# Substitutions in a minibinder against hydroxymyristoyl-ACP dehydratase

The target, hydroxymyristoyl-ACP dehydratase from Actinomycetes: MSTASPLGTALEPLRRDADGAVAAFTVDPADSVLLGHYPGFPVLPGVYLIEAADRTVKHWSEGGPAVRLTTVTRCQFLHPVYPSDRVVTEVTVTGADGDELVCQAQVRTGRGKVADVRLRYARETR

The starting minibinder, 66 residues long: PSPEQIAEVLEDGPAAEEEESKAARTMTIKEMRDARGALEALFKKHKIPIPEEFLKRFEEFLDRNQ

Structure prediction before any mutation:
């Protein structure tokens, strides 16, 4: 059981069904990871949007076979994510085939869609 | 994709990646791990101290998926 998120906050599960899941988090304005190369304009690094998607897929998979991210097959960032933004990640499972899982993640804030991420997983067998 | 391109995706996010994102960036977990040096160089190029928490969380993410 994780008590600490690598994103600096716990994800809030919002929805989970057969085709996907939705989860949210709010960017802590005090998070030191915001210091990147924009010192006057802190933004969330892109890797954490990828991680939010990964954590949302893992939430979807709870109770089933464990899944391990192997490949980010597409990653498009459309808009910055700022301190205090509420970030909502919607994952759709687009392929589930034996030992593989393919997912599409759309990441949104109050300003609209901020990222599209496509993820491929290995599924572990028991 | 080169370690430098991967580092830019992982650190910069949306504004720096508009055209490069359309180039279908495929990144394996191994390639992201191998790009750690380029990521550190990117922080040094911008003359910003490497956030210790950034690298720690990056490694935890990679380790969870190895």

The site spans the target's helical residues V33, H37 and G46 to K58, a strand running from R68 to F77, and nearby loops. Every structure and outcome here is computed, and none is measured. Each candidate carries substitutions in the binder and is compared with the best design so far.

## I29→M

In the binder's second helix, I29 packs against target L69 and T70 and shares a backbone hydrogen bond with T70. How does methionine fare there?

Result: It is predicted to diminish binding, and no reliable pose emerges. The branched isoleucine may fit this spot better than a flexible chain.

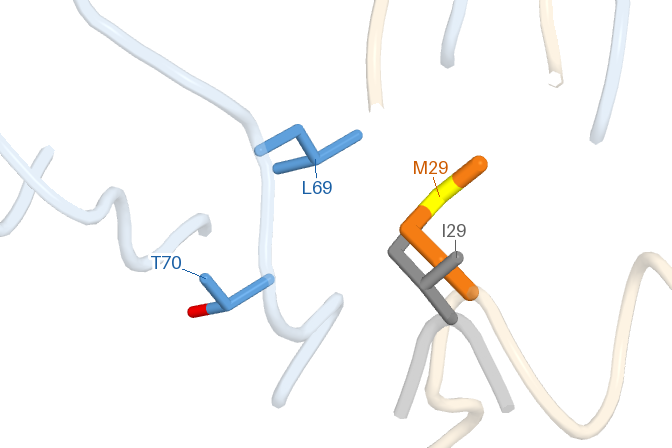
I29→M beside target L69 and T70, with the old side chain gray, the new one orange and target residues blue. The close-ups each come from a single predicted structure, whose polar contacts are dashed; the text follows the consensus of the predictions, so the two can differ.

## E11→T and M27→F

E11, in the first helix, hydrogen-bonds to target H37, while M27, in the binder's strand, pairs with V72 and packs against it. What do threonine and phenylalanine do?

Result: The pair comes out ahead in the prediction and is carried forward. T11 keeps a backbone hydrogen bond to H37. F27 retains the V72 pairing and also reaches target I50 and C75. The ring plausibly fills a hydrophobic patch, though the credit cannot be divided between the substitutions.

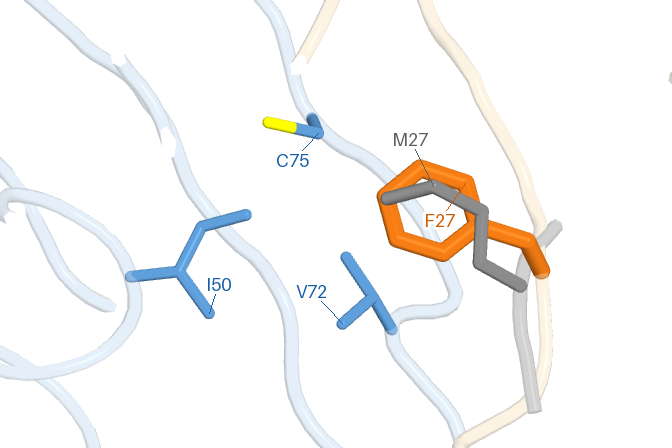
M27→F with target I50, V72 and C75.

## F54→G and R64→Q

In the third helix, F54 rests on target V33, P45 and V47, and R64 forms a salt bridge with E51. What follows from glycine and glutamine?

Result: This candidate comes out behind in the prediction. G54 only grazes target Y48, and Q64 only grazes K58. Lost packing, the missing salt bridge and glycine's tendency to loosen helices could all contribute.

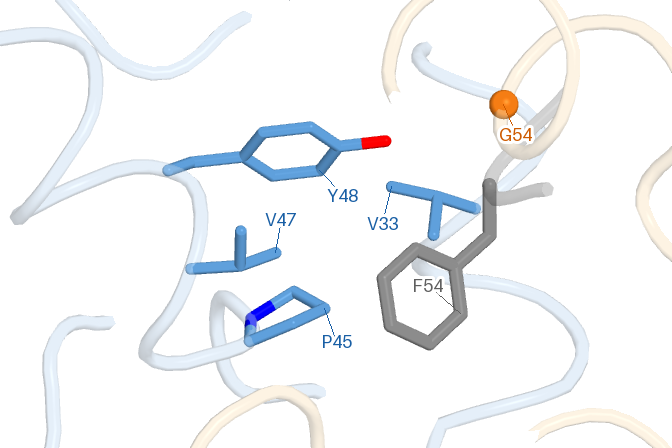
F54→G with target V33, P45, V47 and Y48.

## L10→S and F54→L

L10, in the first helix, makes backbone hydrogen bonds with target G46 and V47 and packs against V47, which F54 also touches. How do serine and leucine compare?

Result: Predicted binding falls sharply, leaving no dependable pose. Both side chains shrink, which may strip hydrophobic cover from V47.

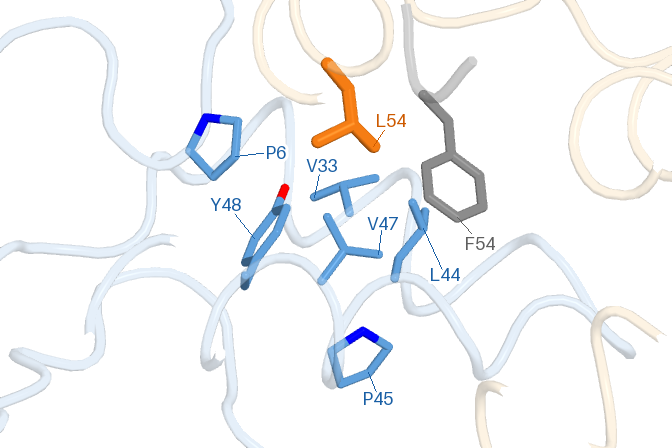
F54→L among target residues including V33, P45, V47 and Y48.

## D12→F and A24→P

D12, in the first helix, hydrogen-bonds to target Y38, and loop residue A24 lies against R74. What happens with phenylalanine and proline?

Result: Together they are predicted to boost binding, and both are kept. F12 packs against target L35 and H37, while P24 stays on R74. The ring may bury more surface, and proline may stiffen the approach to the binder's strand.

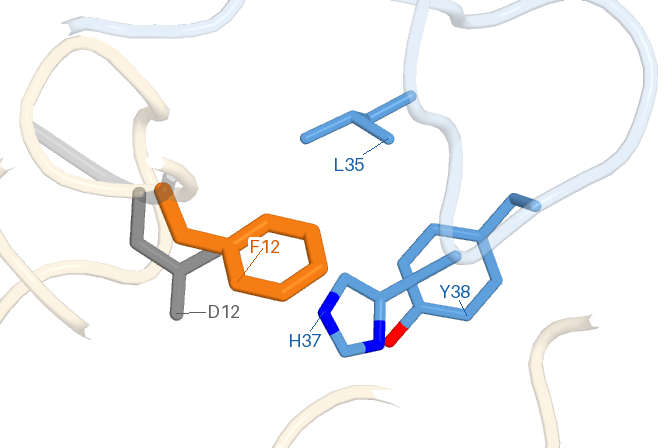
D12→F with target L35, H37 and Y38.

## F12→E and F61→M

F12 touches target L35 and H37, while F61, in the third helix, spreads across V47, I50, E51, D54 and L69. What is the effect of glutamate and methionine?

Result: The candidate comes out far behind in the prediction, without a trustworthy pose. Two aromatic anchors go at once, and either loss could be responsible.

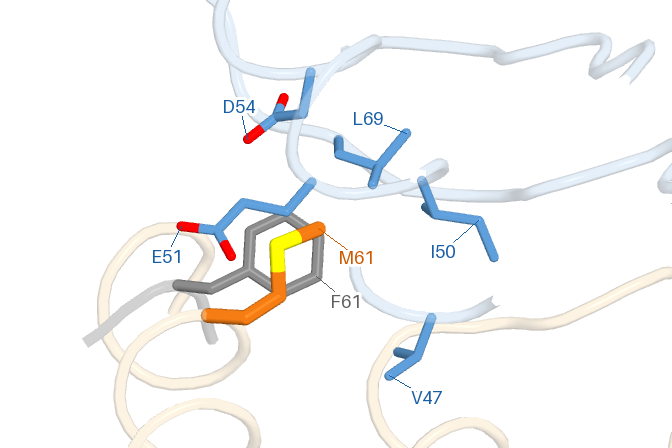
F61→M with target V47, I50, E51, D54 and L69.

## F27→Y

F27 sits against target I50, V72 and C75. What does adding a hydroxyl to its ring do?

Result: Tyrosine is predicted to diminish binding. Y27 still pairs with V72 and packs against it, but loses I50 and C75. The polar tip probably suits this hydrophobic patch poorly.

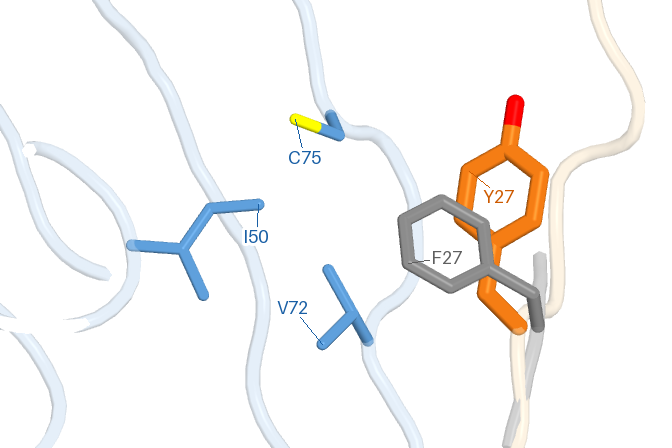
F27→Y with target I50, V72 and C75.

## R25→Y

R25, in the binder's strand, only brushes target V72 through C75. How does tyrosine compare?

Result: Predicted binding is essentially unchanged, and R25 stays. Y25 shows a hydrogen bond with C75, but it joins the two backbones and needs no particular side chain.

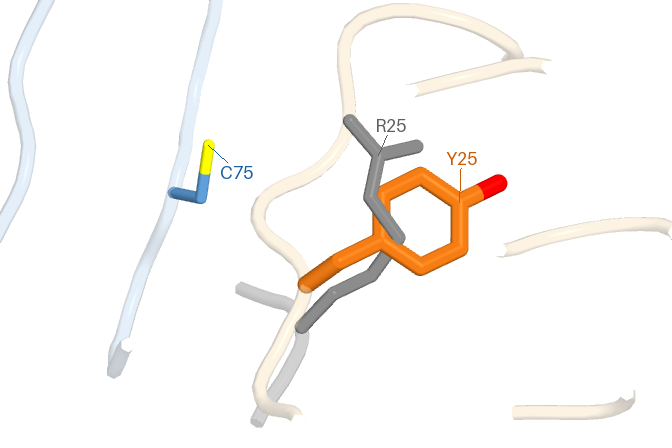
R25→Y beside target C75.

## F12→Y and I29→P

F12 rests against target L35 and H37, and I29 against L69 and T70. What comes of tyrosine and proline?

Result: The pair is predicted to diminish binding greatly, and no convincing pose remains. Proline lacks an amide hydrogen and could disrupt the backbone bond to T70, although tyrosine's share is unknown.

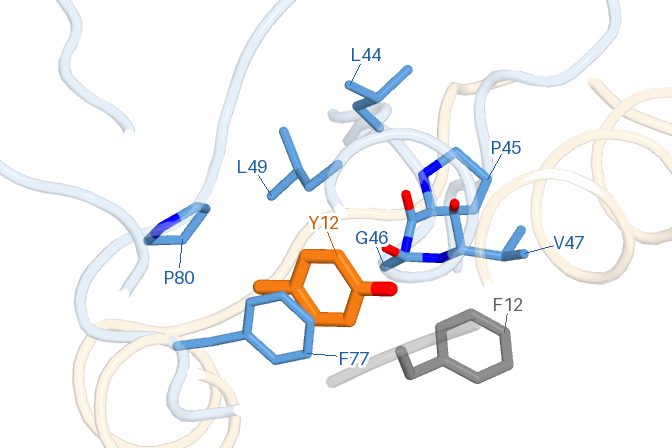
F12→Y laid onto the earlier design's pose, near target residues including P45, G46, V47 and F77.

## L10→Q

L10 lies against target V47, with its backbone bonded to G46 and V47. How does polar glutamine fare?

Result: It comes out far behind in the prediction, with no reliable placement on the target. This lone substitution suggests that the hydrophobic side chain matters, perhaps by seating the backbone for those bonds.

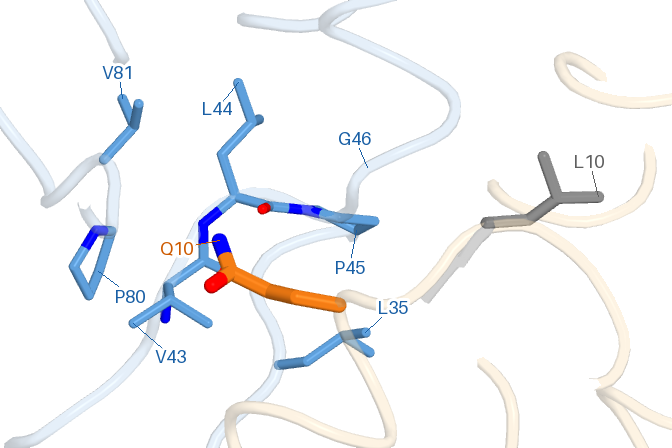
L10→Q laid onto the earlier design's pose, near target residues including L35, L44, P45 and G46.

## E18→Q and Q66→D

Loop residue E18 skims target F77, and the terminal Q66 skims R68. What do glutamine and aspartate change?

Result: The prediction is about level, and neither is kept. Q18 lightly touches target F77, L78 and P80, and D66 remains at the fringe of R68. Both positions seem too peripheral for these charge changes to matter much.

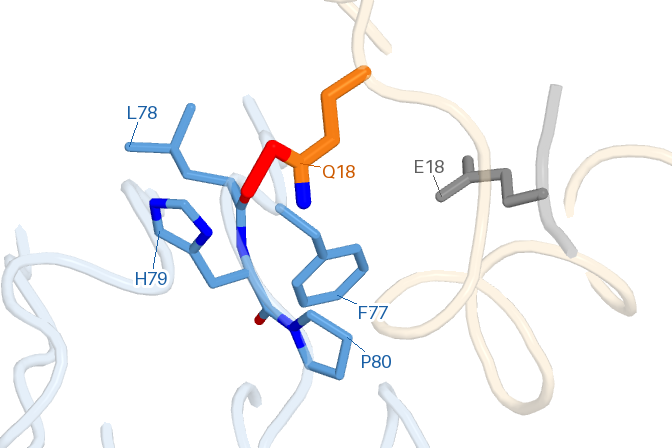
E18→Q near target F77 to P80, with the old binder laid onto the new pose.

## F27→Y and F58→K

F27 contacts target I50, V72 and C75, and F58, in the third helix, packs against V47. What happens with tyrosine and lysine?

Result: A large drop in binding is predicted, and the pose becomes uncertain. Since F27→Y alone costs less, placing a charge beside hydrophobic V47 probably adds to the loss.

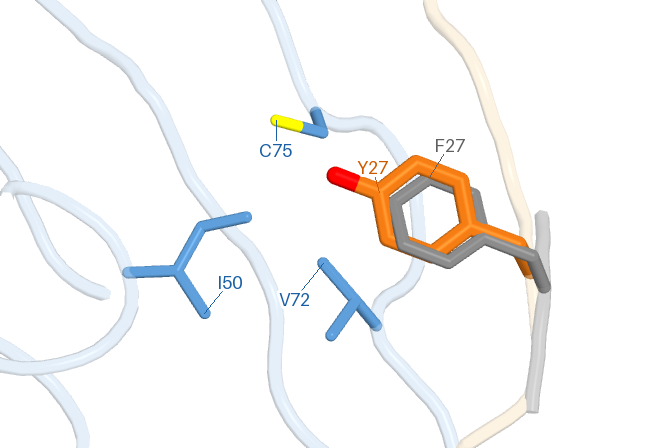
F27→Y with target I50, V72 and C75.

## E17→P and F43→Y

Loop residue E17 has no consistent target contact, while F43, in the second helix, leans on target L35. How do proline and tyrosine perform?

Result: They come out behind in the prediction. P17 grazes target F77, and Y43 packs against H37 and hydrogen-bonds to it. These new contacts do not explain the decline.

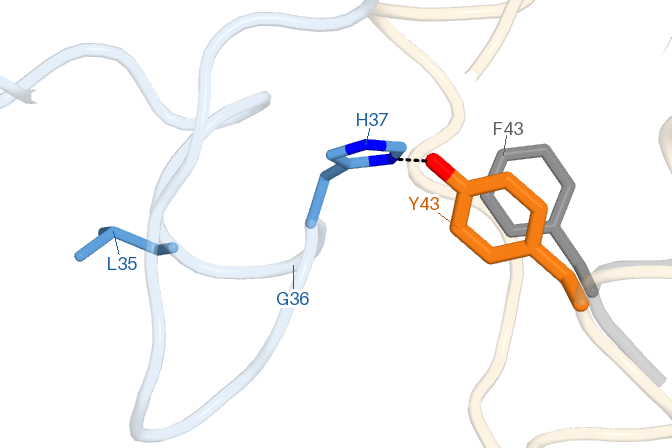
F43→Y with target L35, G36 and H37.

## F12→M

F12 packs against target L35 and H37. What does methionine, also hydrophobic, do in its place?

Result: The substitution is predicted to diminish binding. M12 gives up that packing and merely brushes target Y38, suggesting that the ring's shape counts as well as its hydrophobicity.

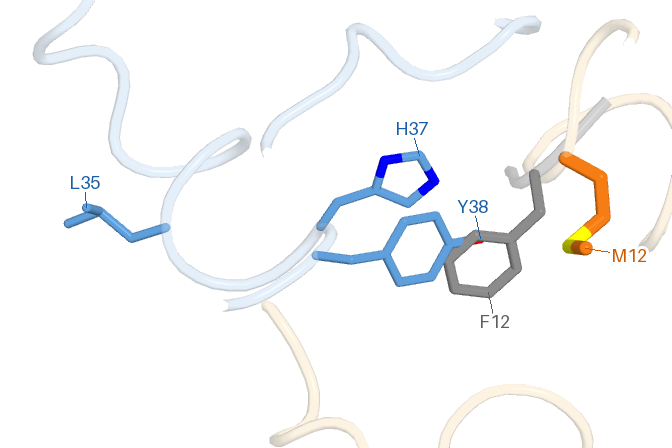
F12→M with target L35, H37 and Y38.

## L10→N

L10 meets the target at G46 and V47. What about asparagine, similar in size but polar?

Result: Predicted binding drops steeply, with no credible pose. Serine, glutamine and asparagine here all accompany large losses, consistent with a need for a nonpolar side chain.

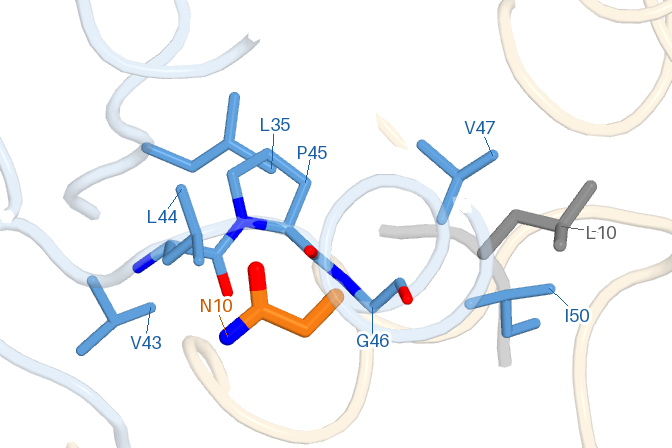
L10→N laid onto the earlier design's pose, near target residues including P45, G46, V47 and I50.

## V9→F

V9, in the first helix, packs against target F77. How does the larger phenylalanine fare?

Result: It is predicted to boost binding and is kept. F9 holds on to F77 and extends to target C75. The added hydrophobic packing seems to outweigh lost contacts between binder F54 and target V47, and between binder R57 and target P6.

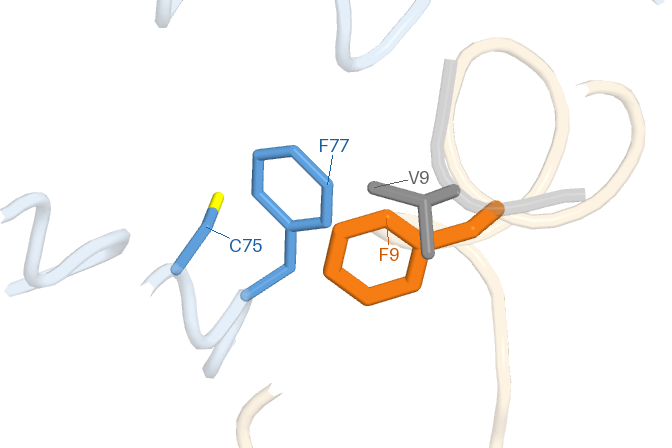
V9→F with target C75 and F77.

## The final design

The best design overall carries V9→F, E11→T, D12→F, A24→P and M27→F. It comes out far ahead of the start in the prediction, with a confidently modelled interface.

Its sequence: PSPEQIAEFLTFGPAAEEEESKAPRTFTIKEMRDARGALEALFKKHKIPIPEEFLKRFEEFLDRNQ

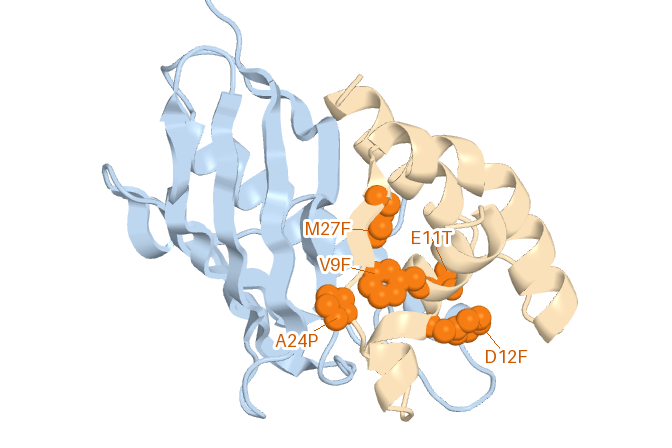
The whole final complex, with the target pale blue, the binder pale orange and side chains that differ from the start as orange spheres.

## What this target wants from a binder

The predictions favor hydrophobic side chains around a framework of backbone hydrogen bonds. Binder L10 bonds to target G46 and V47, while binder R25, F27 and I29 pair with C75, V72 and T70 along the target's strand. Leucine is preferred at position 10 and isoleucine at 29. Phenylalanine is favored at 9 against target C75 and F77, at 12 against H37, and at 27 against I50 and V72.

In the third helix, binder F54, F58 and F61 cover the surface around target V47, and R57 and R64 form salt bridges with target E51. Keeping these looks sensible, although R57 is never varied and the others change only in paired substitutions.

The predictions disfavor polar residues at binder position 10, tyrosine at 27, and methionine at 12 or 29. Proline at 29 and lysine at 58 are also suspect, while the substitutions tried at 18, 25 and 66 make little predicted difference.